Side-chain changes in a minibinder against Fibrobacter 8-oxo-dGTP diphosphatase

The target is 8-oxo-dGTP diphosphatase from Fibrobacter.

Target sequence: MLAVCGIVRRKGRVLMCKRGAGTLFPGFWELPTEILEDGEMAEDALERAFFERLTDFPQKMKPLGAVDFDYGEGCRILAYDVELCKNFVHIYGYDDFRWVKPKDLKRLRVLTPHVTLLTEVNHGL

Starting binder sequence: MSKEAKAIQKLAKELLAEAKASPAVPQRLIIAIEALLQTFEDFTAEQLKRLYAYARRQVKKHMQ

The predicted pose of the binder on its target:
């Protein structure tokens, strides 16, 4: 299973989104994430995620790396550094969002792979 | 709202109607276009041009 996620930064903070009811791990926080559809390119999946969930569009997408996570089956998460066209104003498909300083991630229930991406991949790529 | 934004709004409403009439267009894309229309006043005309162009390309791609 392949997924993509976007790291969106603003004023030293990272965008974190709260997973909704009816999803796996409801109430947990994550980077904006989407599972690739068959034959879909990773960057197309990322564009789809931002448009359909955040009513925004990635202006720039820079590959940063990947992390593997076992959700009961193996998942490879491809991470991108993302600059949005605008600071989005509305969320659909997530229950909440916050701009969070990386040092404060421990105060949120964040999915483990996204913590790993933010602590191990951040600024080193 | 500017004349340009009103013109884009009309086009987006037409695109939504077309998308709803096609079984090939995913429901998630329809919901995204509805969300854009509900928040239209929060965007500049330039932002609306970009969002509409993307939405139109996605709808037309699924209808091919």
């Amino acid at each position: 299973m392949l997924a993509v996620c976007g790291i969106v930064r603003r004023k030293g903070r990272v965008l974190m989104c709260k997973r909704g009811a009816g999803t796996l791990f409801p109430g947990f926080w994550e980077l904006p994430t989407e599972i690739l559809e068959d034959g879909e390119m990773a960057e197309d999946a990322l564009e789809r995620a931002f448009f359909e969930r955040l009513t925004d569009f990635p202006q720039k997408m820079k590959p940063l790396g990947a992390v593997d996570f076992d959700y009961g089956e193996g998942c490879r998460i491809l991470a991108y550094d993302v600059e949005l066209c605008k600071n989005f104003v509305h969320i659909y498909g997530y229950d909440d969002f916050r701009w969070v300083k990386p040092k404060d991630l421990k105060r949120l229930r964040v999915l483990t792979p996204h913590v790993t991406l933010l602590t191990e991949v951040n600024h080193g790529l | 709202m500017s004349k340009e934004a009103k013109a884009i709004q009309k086009l987006a409403k037409e695109l939504l109607a077309e998308a709803k009439a096609s079984p090939a267009v995913p429901q998630r894309l329809i919901i995204a276009i509805e969300a854009l229309l509900q928040t239209f006043e929060d965007f500049t005309a330039e932002q609306l041009k970009r969002l509409y162009a993307y939405a139109r390309r996605q709808v037309k791609k699924h209808m091919q």

All structures here are predicted, and every outcome rests on scoring their interfaces rather than on measurement.

Round 1 applies Leu29Phe to the starting binder, and the variant is inferior by the score. Leu29, in helix 2, rests against target Phe51. With phenylalanine there, the binder cannot be placed reliably, perhaps because the rigid ring does not fit where leucine does.

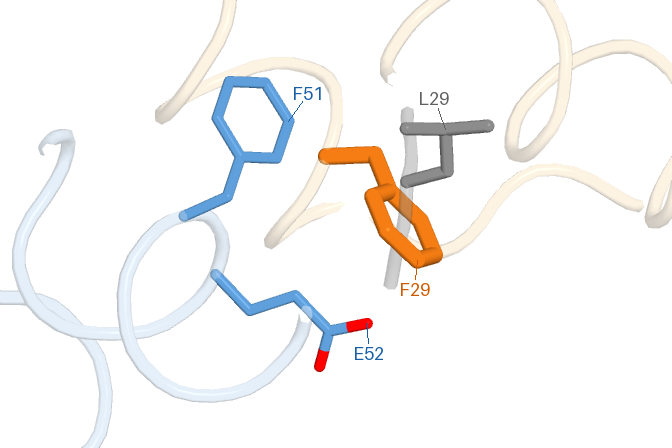
Leu29Phe beside target Phe51 and Glu52, with the old side chain gray, the new one orange and target residues blue, as in all close-ups. Here and below, any dashes link polar atoms that lie close in one sampled model; some don't hold up in repeat predictions, and the text doesn't count them.

In round 2, Leu51Ile is predicted to stabilize the complex greatly. Binder Leu51, in helix 3, contacts target Phe51 and Asp56, whereas isoleucine contacts Phe51 and Phe57. Branching nearer the backbone may fit it better to these two rings. Elsewhere, binder Phe43 gains contact with target Cys85, and binder Gln47 and Arg50 form hydrogen bonds to target Gln59 and the Pro58 backbone, respectively. This variant becomes the current lead.

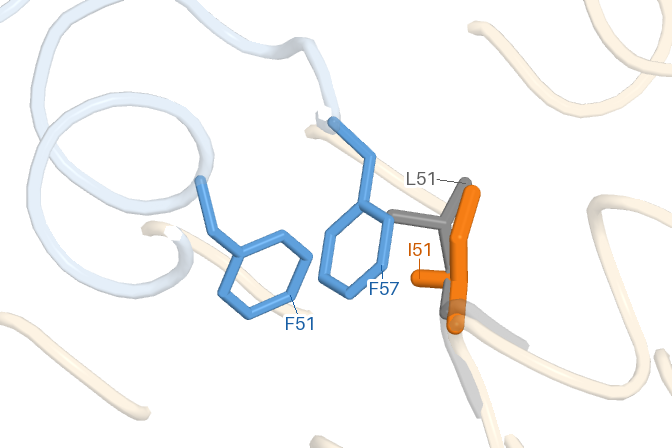
Leu51Ile with target Phe51 and Phe57, the old binder superimposed on the new pose.

Round 3 tests Thr39Ala, and predicted affinity is much lower. Both threonine and alanine at this helix 2 position only graze target Lys86, so the contacts do not explain the loss.

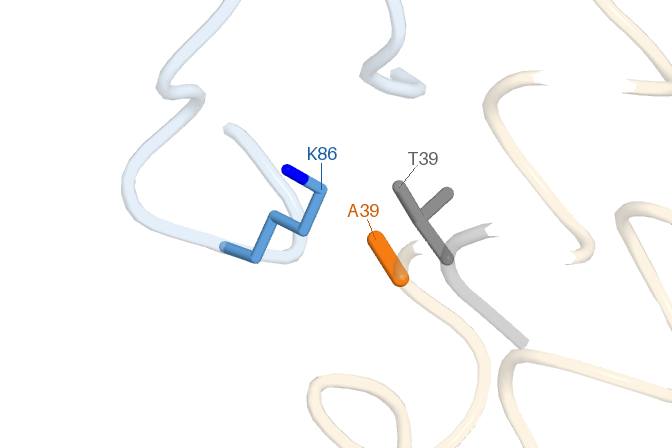
Thr39Ala near target Lys86.

Phe43Arg, in round 4, is predicted to be very damaging. Phe43 lies in the binder loop between helices 2 and 3, against target Cys85 and Lys86. Arginine keeps the Cys85 contact and forms a salt bridge to target Asp56, while binder Arg50 gains one to target Glu47. However, binder Arg50 and Tyr54 lose their hydrogen bonds to the target backbone at Pro58 and Arg48. The new charge pairs apparently cannot replace those bonds and the ring's packing.

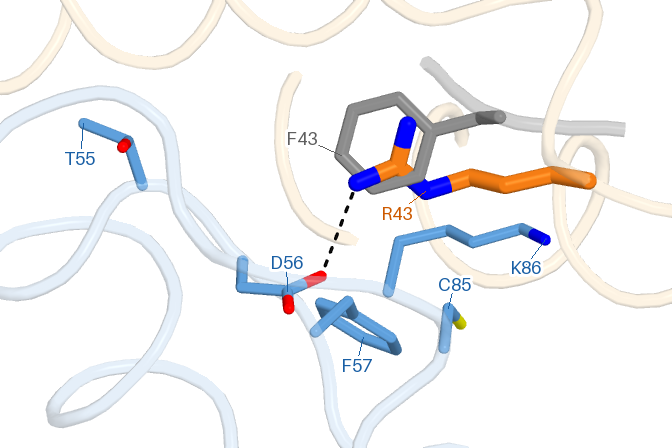
Phe43Arg among target Thr55, Asp56, Phe57, Cys85 and Lys86.

Round 5 introduces Ala32Leu, which is far inferior by the score. The methyl group of Ala32, in helix 2, sits against target Phe51 and Glu52. The leucine variant has no dependable binding arrangement, suggesting that the helix lies too close to the target here to admit a larger side chain.

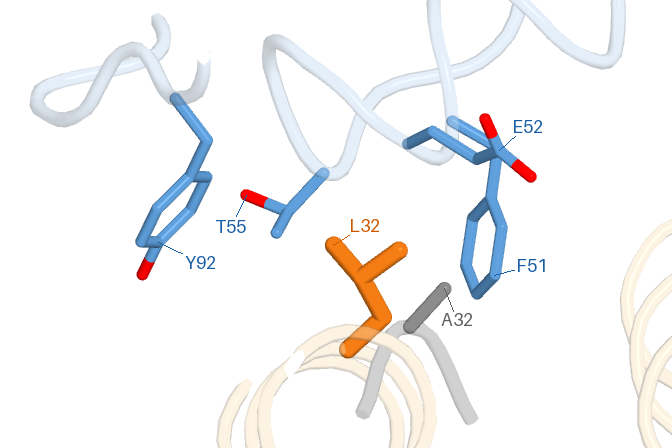
Ala32Leu with target Phe51, Glu52, Thr55 and Tyr92.

In round 6, Lys61Met is predicted to be harmless, scoring about level with the current lead. Lys61, in helix 3, forms a salt bridge with target Glu37, while methionine makes no lasting contact. The bridge seems to contribute little, as is common for charge pairs exposed to water. The change is not kept.

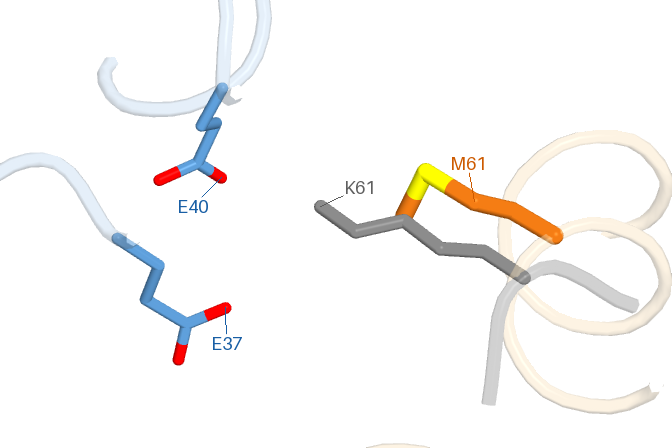
Lys61Met near target Glu37 and Glu40.

Ala32Phe, in round 7, is predicted to destabilize the complex severely. Alanine's close fit against target Phe51 and Glu52 gives way to an uncertain placement of the binder. As with leucine, lack of room is the likely cause.

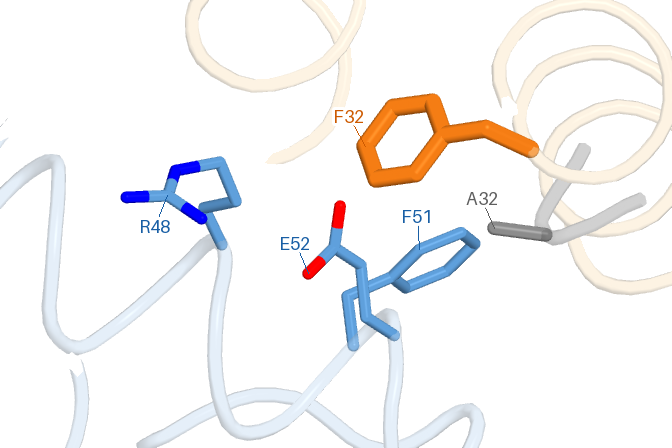
Ala32Phe with target Arg48, Phe51 and Glu52.

Round 8 makes Gln47Ile, and predicted affinity is far lower. Gln47, in helix 3, hydrogen-bonds to target Gln59 and lies against Cys85. Isoleucine preserves the Cys85 contact, but its side chain cannot form the bond. That loss probably matters, even though binder Arg50 gains a hydrogen bond to the backbone of target Gln59.

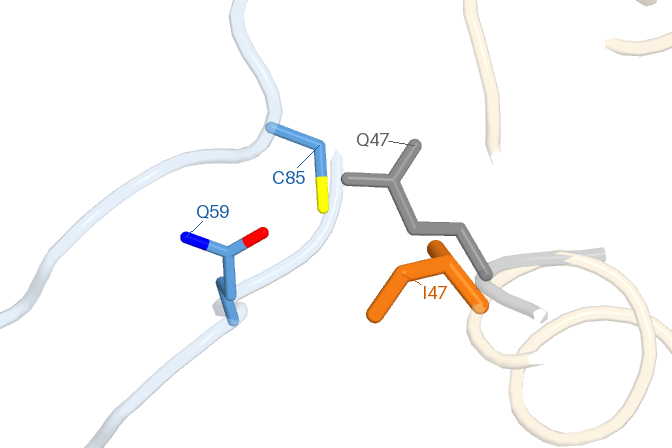
Gln47Ile beside target Gln59 and Cys85.

In round 9, Gln47Arg is predicted to be very harmful. Glutamine engages target Gln59 and Cys85, but the arginine variant yields no trustworthy model of the complex. Arginine can also donate hydrogen bonds, so the position may depend on the length or neutrality of glutamine as well as its polarity.

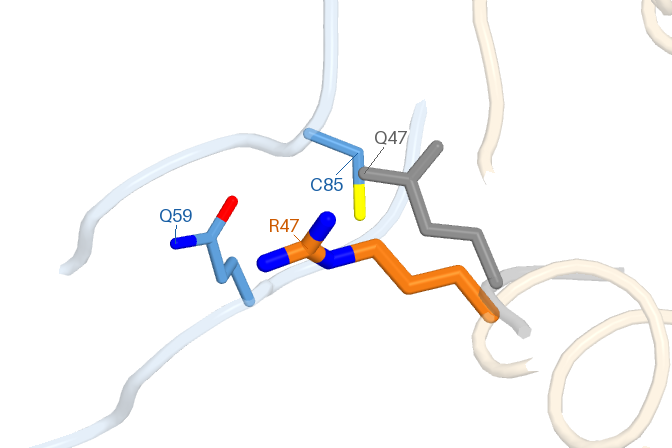
Gln47Arg beside target Gln59 and Cys85.

Round 10 tests Phe43Val, which is much inferior by the score. Valine still touches target Cys85 and Lys86, while Lys86 gains packing with binder Thr39 and loses it with binder Asp42. Reaching the same partners appears insufficient, plausibly because valine offers much less surface than an aromatic ring.

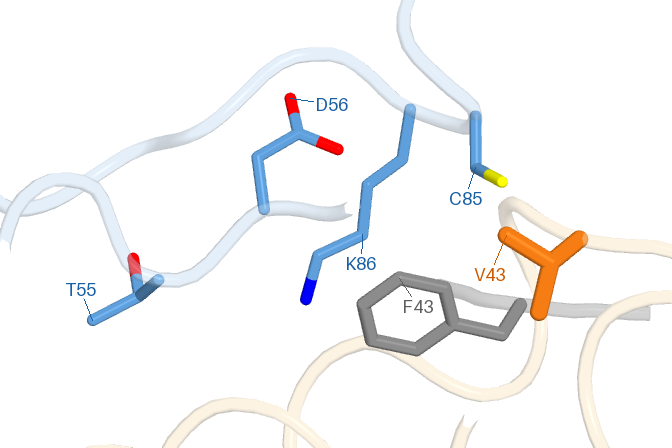
Phe43Val with target Thr55, Asp56, Cys85 and Lys86.

With Ile31Asn, in round 11, predicted affinity is higher. Both side chains at this helix 2 position lie against target Tyr92. The contacts differ at binder Arg28, which gains a salt bridge to target Glu34 but also approaches the like-charged target Arg53. The benefit may therefore be indirect, with the new bridge outweighing the repulsion. The current lead now carries Leu51Ile+Ile31Asn.

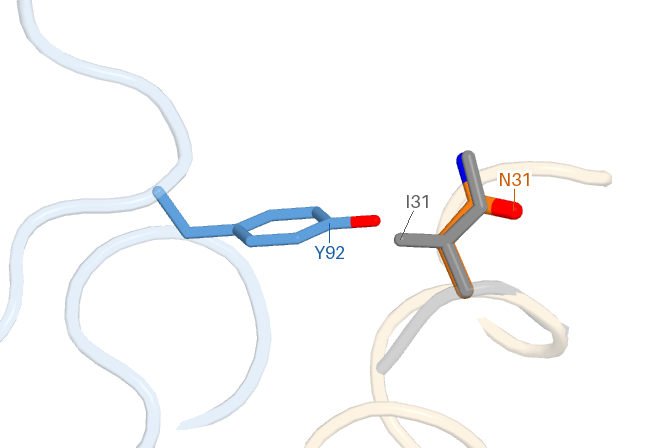
Ile31Asn next to target Tyr92.

Gln38Glu, in round 12, is predicted to be tolerated, with essentially no effect. Neither residue at this helix 2 position contacts the target consistently, so the added negative charge presumably has little to act on. The current lead keeps glutamine.

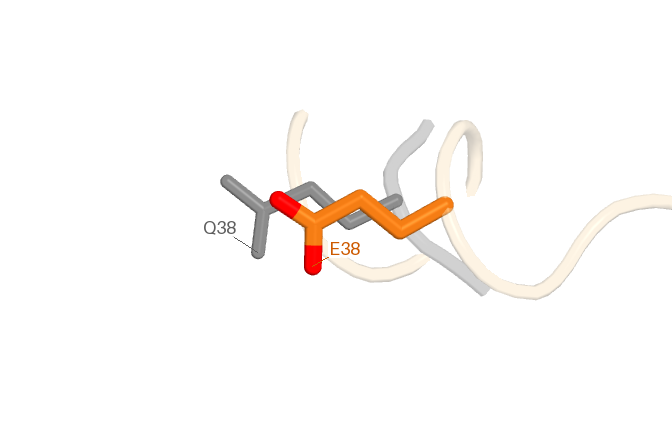
Gln38Glu, with no target residue near enough to draw.

Round 13 applies Ala32Phe to the current lead, now containing Asn31, and the change is again predicted to be highly damaging. Where alanine nestles against target Phe51 and Glu52, phenylalanine leaves the binder without a reliable position. The neighboring asparagine does not seem to make room for a ring.

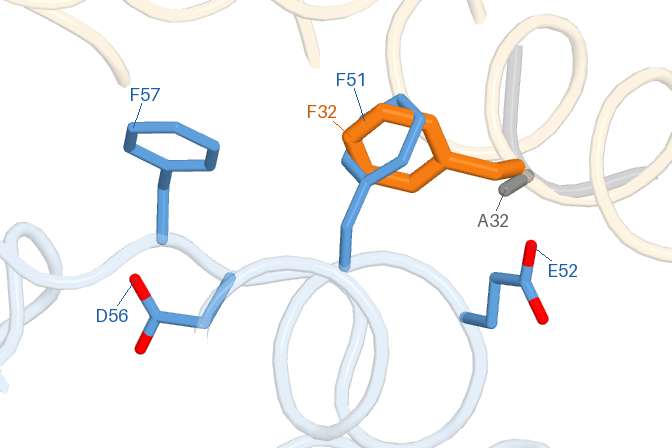
Ala32Phe with target Phe51, Glu52, Asp56 and Phe57, the variant superimposed on the earlier design's pose.

In round 14, Ile33Arg is predicted to destabilize the complex strongly. Ile33, in helix 2, contacts target Phe51, whereas arginine finds no steady partner. The salt bridges from binder Arg28 to target Glu34 and from binder Asp42 to target Lys86 also disappear. Arg28 no longer lies near target Arg53, and new contacts form from binder Leu29 and Tyr54 to target Glu52 and from binder Arg50 to target Phe57. These apparently do not offset the lost bridges and nonpolar packing.

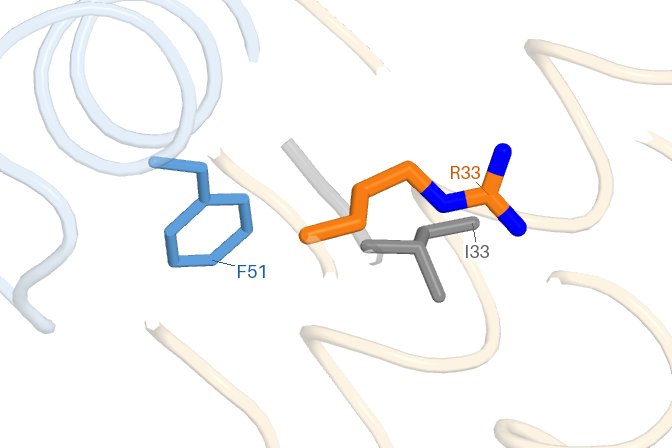
Ile33Arg near target Phe51.

Round 15 introduces Gln9Arg, and predicted affinity is about unchanged. The position lies in helix 1, and neither side chain makes a persistent target contact, which probably accounts for the result. The change is not carried forward.

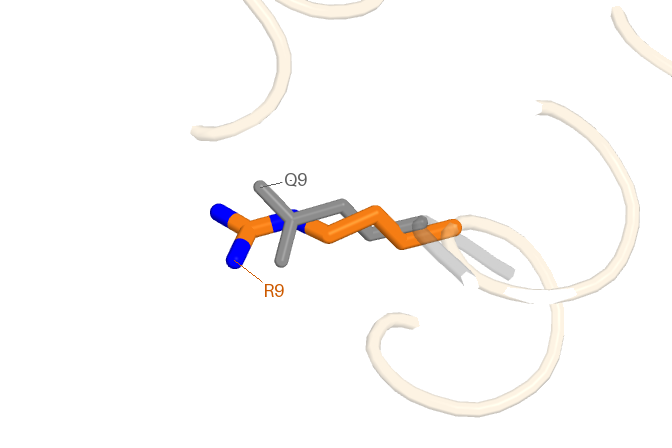
Gln9Arg, with no target residue within drawing range.

Ile51Tyr, in round 16, is far inferior by the score. Binder Ile51 fits against target Phe51 and Phe57, and with tyrosine no convincing bound arrangement emerges. Together with the leucine comparison, this suggests a site selective for shape, with too little space for a long ring bearing a hydroxyl.

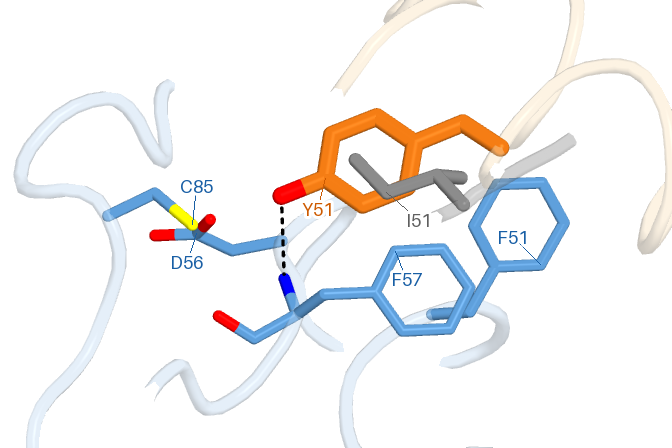
Ile51Tyr among target Phe51, Asp56, Phe57 and Cys85.

Round 17 makes Gln47Gly, which is predicted to be severely harmful. Glycine loses the hydrogen bond to target Gln59 and only brushes that residue and Cys85. Binder Thr39 gains contact with target His90, and binder Arg50 with target Phe57 and Gln59. However, binder Arg28, Ala32 and Ile33 lose their respective contacts with target Glu34, Glu52 and Phe51. Removing the side chain may shift the binder, and glycine may also weaken helix 3.

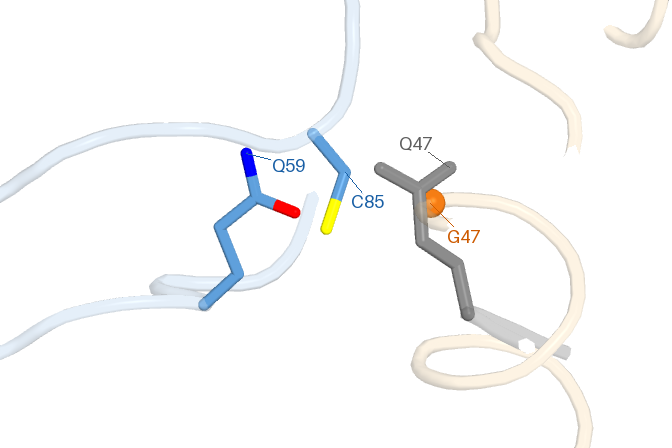
Gln47Gly beside target Gln59 and Cys85.

In round 18, Phe43Asn gives much lower predicted affinity. Asparagine scarcely reaches target Cys85 and Lys86, against which the ring lies. Binder Arg28 and Asp42 lose their salt bridges to target Glu34 and Lys86, and binder Arg50 loses its hydrogen bond to the target Pro58 backbone. As with arginine and valine, the result suggests that a broad nonpolar ring helps seat this loop.

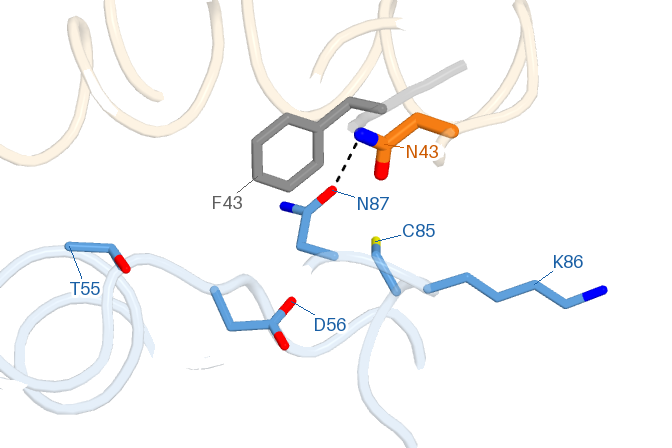
Phe43Asn with target Thr55, Asp56, Cys85, Lys86 and Asn87.

The best design overall is Leu51Ile+Ile31Asn. It is far superior to the start by the score, and its interface is predicted with confidence.

Final binder sequence: MSKEAKAIQKLAKELLAEAKASPAVPQRLINAIEALLQTFEDFTAEQLKRIYAYARRQVKKHMQ

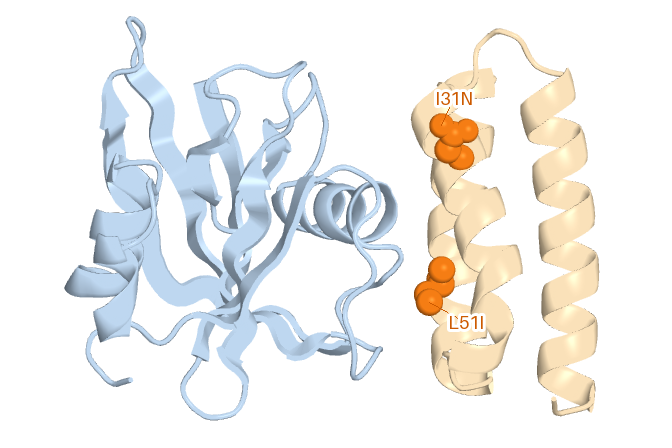
The whole final complex, with the target pale blue, the binder pale orange and side chains that differ from the start as orange spheres.

The predictions favor a binder that surrounds target Phe51 with closely fitted, largely nonpolar side chains, here Leu29, Ala32, Ile33, Leu36, Ile51, Tyr54 and Ala55. Among the residues compared, binder position 51 does best with isoleucine, which also reaches target Phe57. Position 32 does best with small alanine, and positions 29 and 33 with their aliphatic side chains. Beside this core, the predictions favor aromatic Phe43 against target Cys85 and Lys86, and the neutral amide of Gln47 bonded to target Gln59. They also favor binder Asn31, possibly through the salt bridge from Arg28 to target Glu34, and binder Thr39, for reasons the contacts leave unclear. Binder Arg28, Asp42, Arg50 and Arg57 supply polar contacts, although no change tests them directly.

The changes to avoid, by these predictions, are added bulk at binder positions 29, 32 and 51, arginine at 33, alanine at 39, and loss of the ring at 43 or the glutamine at 47. The charge changes tried at positions 9, 38 and 61 make little difference, and new salt bridges do not ensure higher predicted affinity when they come at the expense of close packing.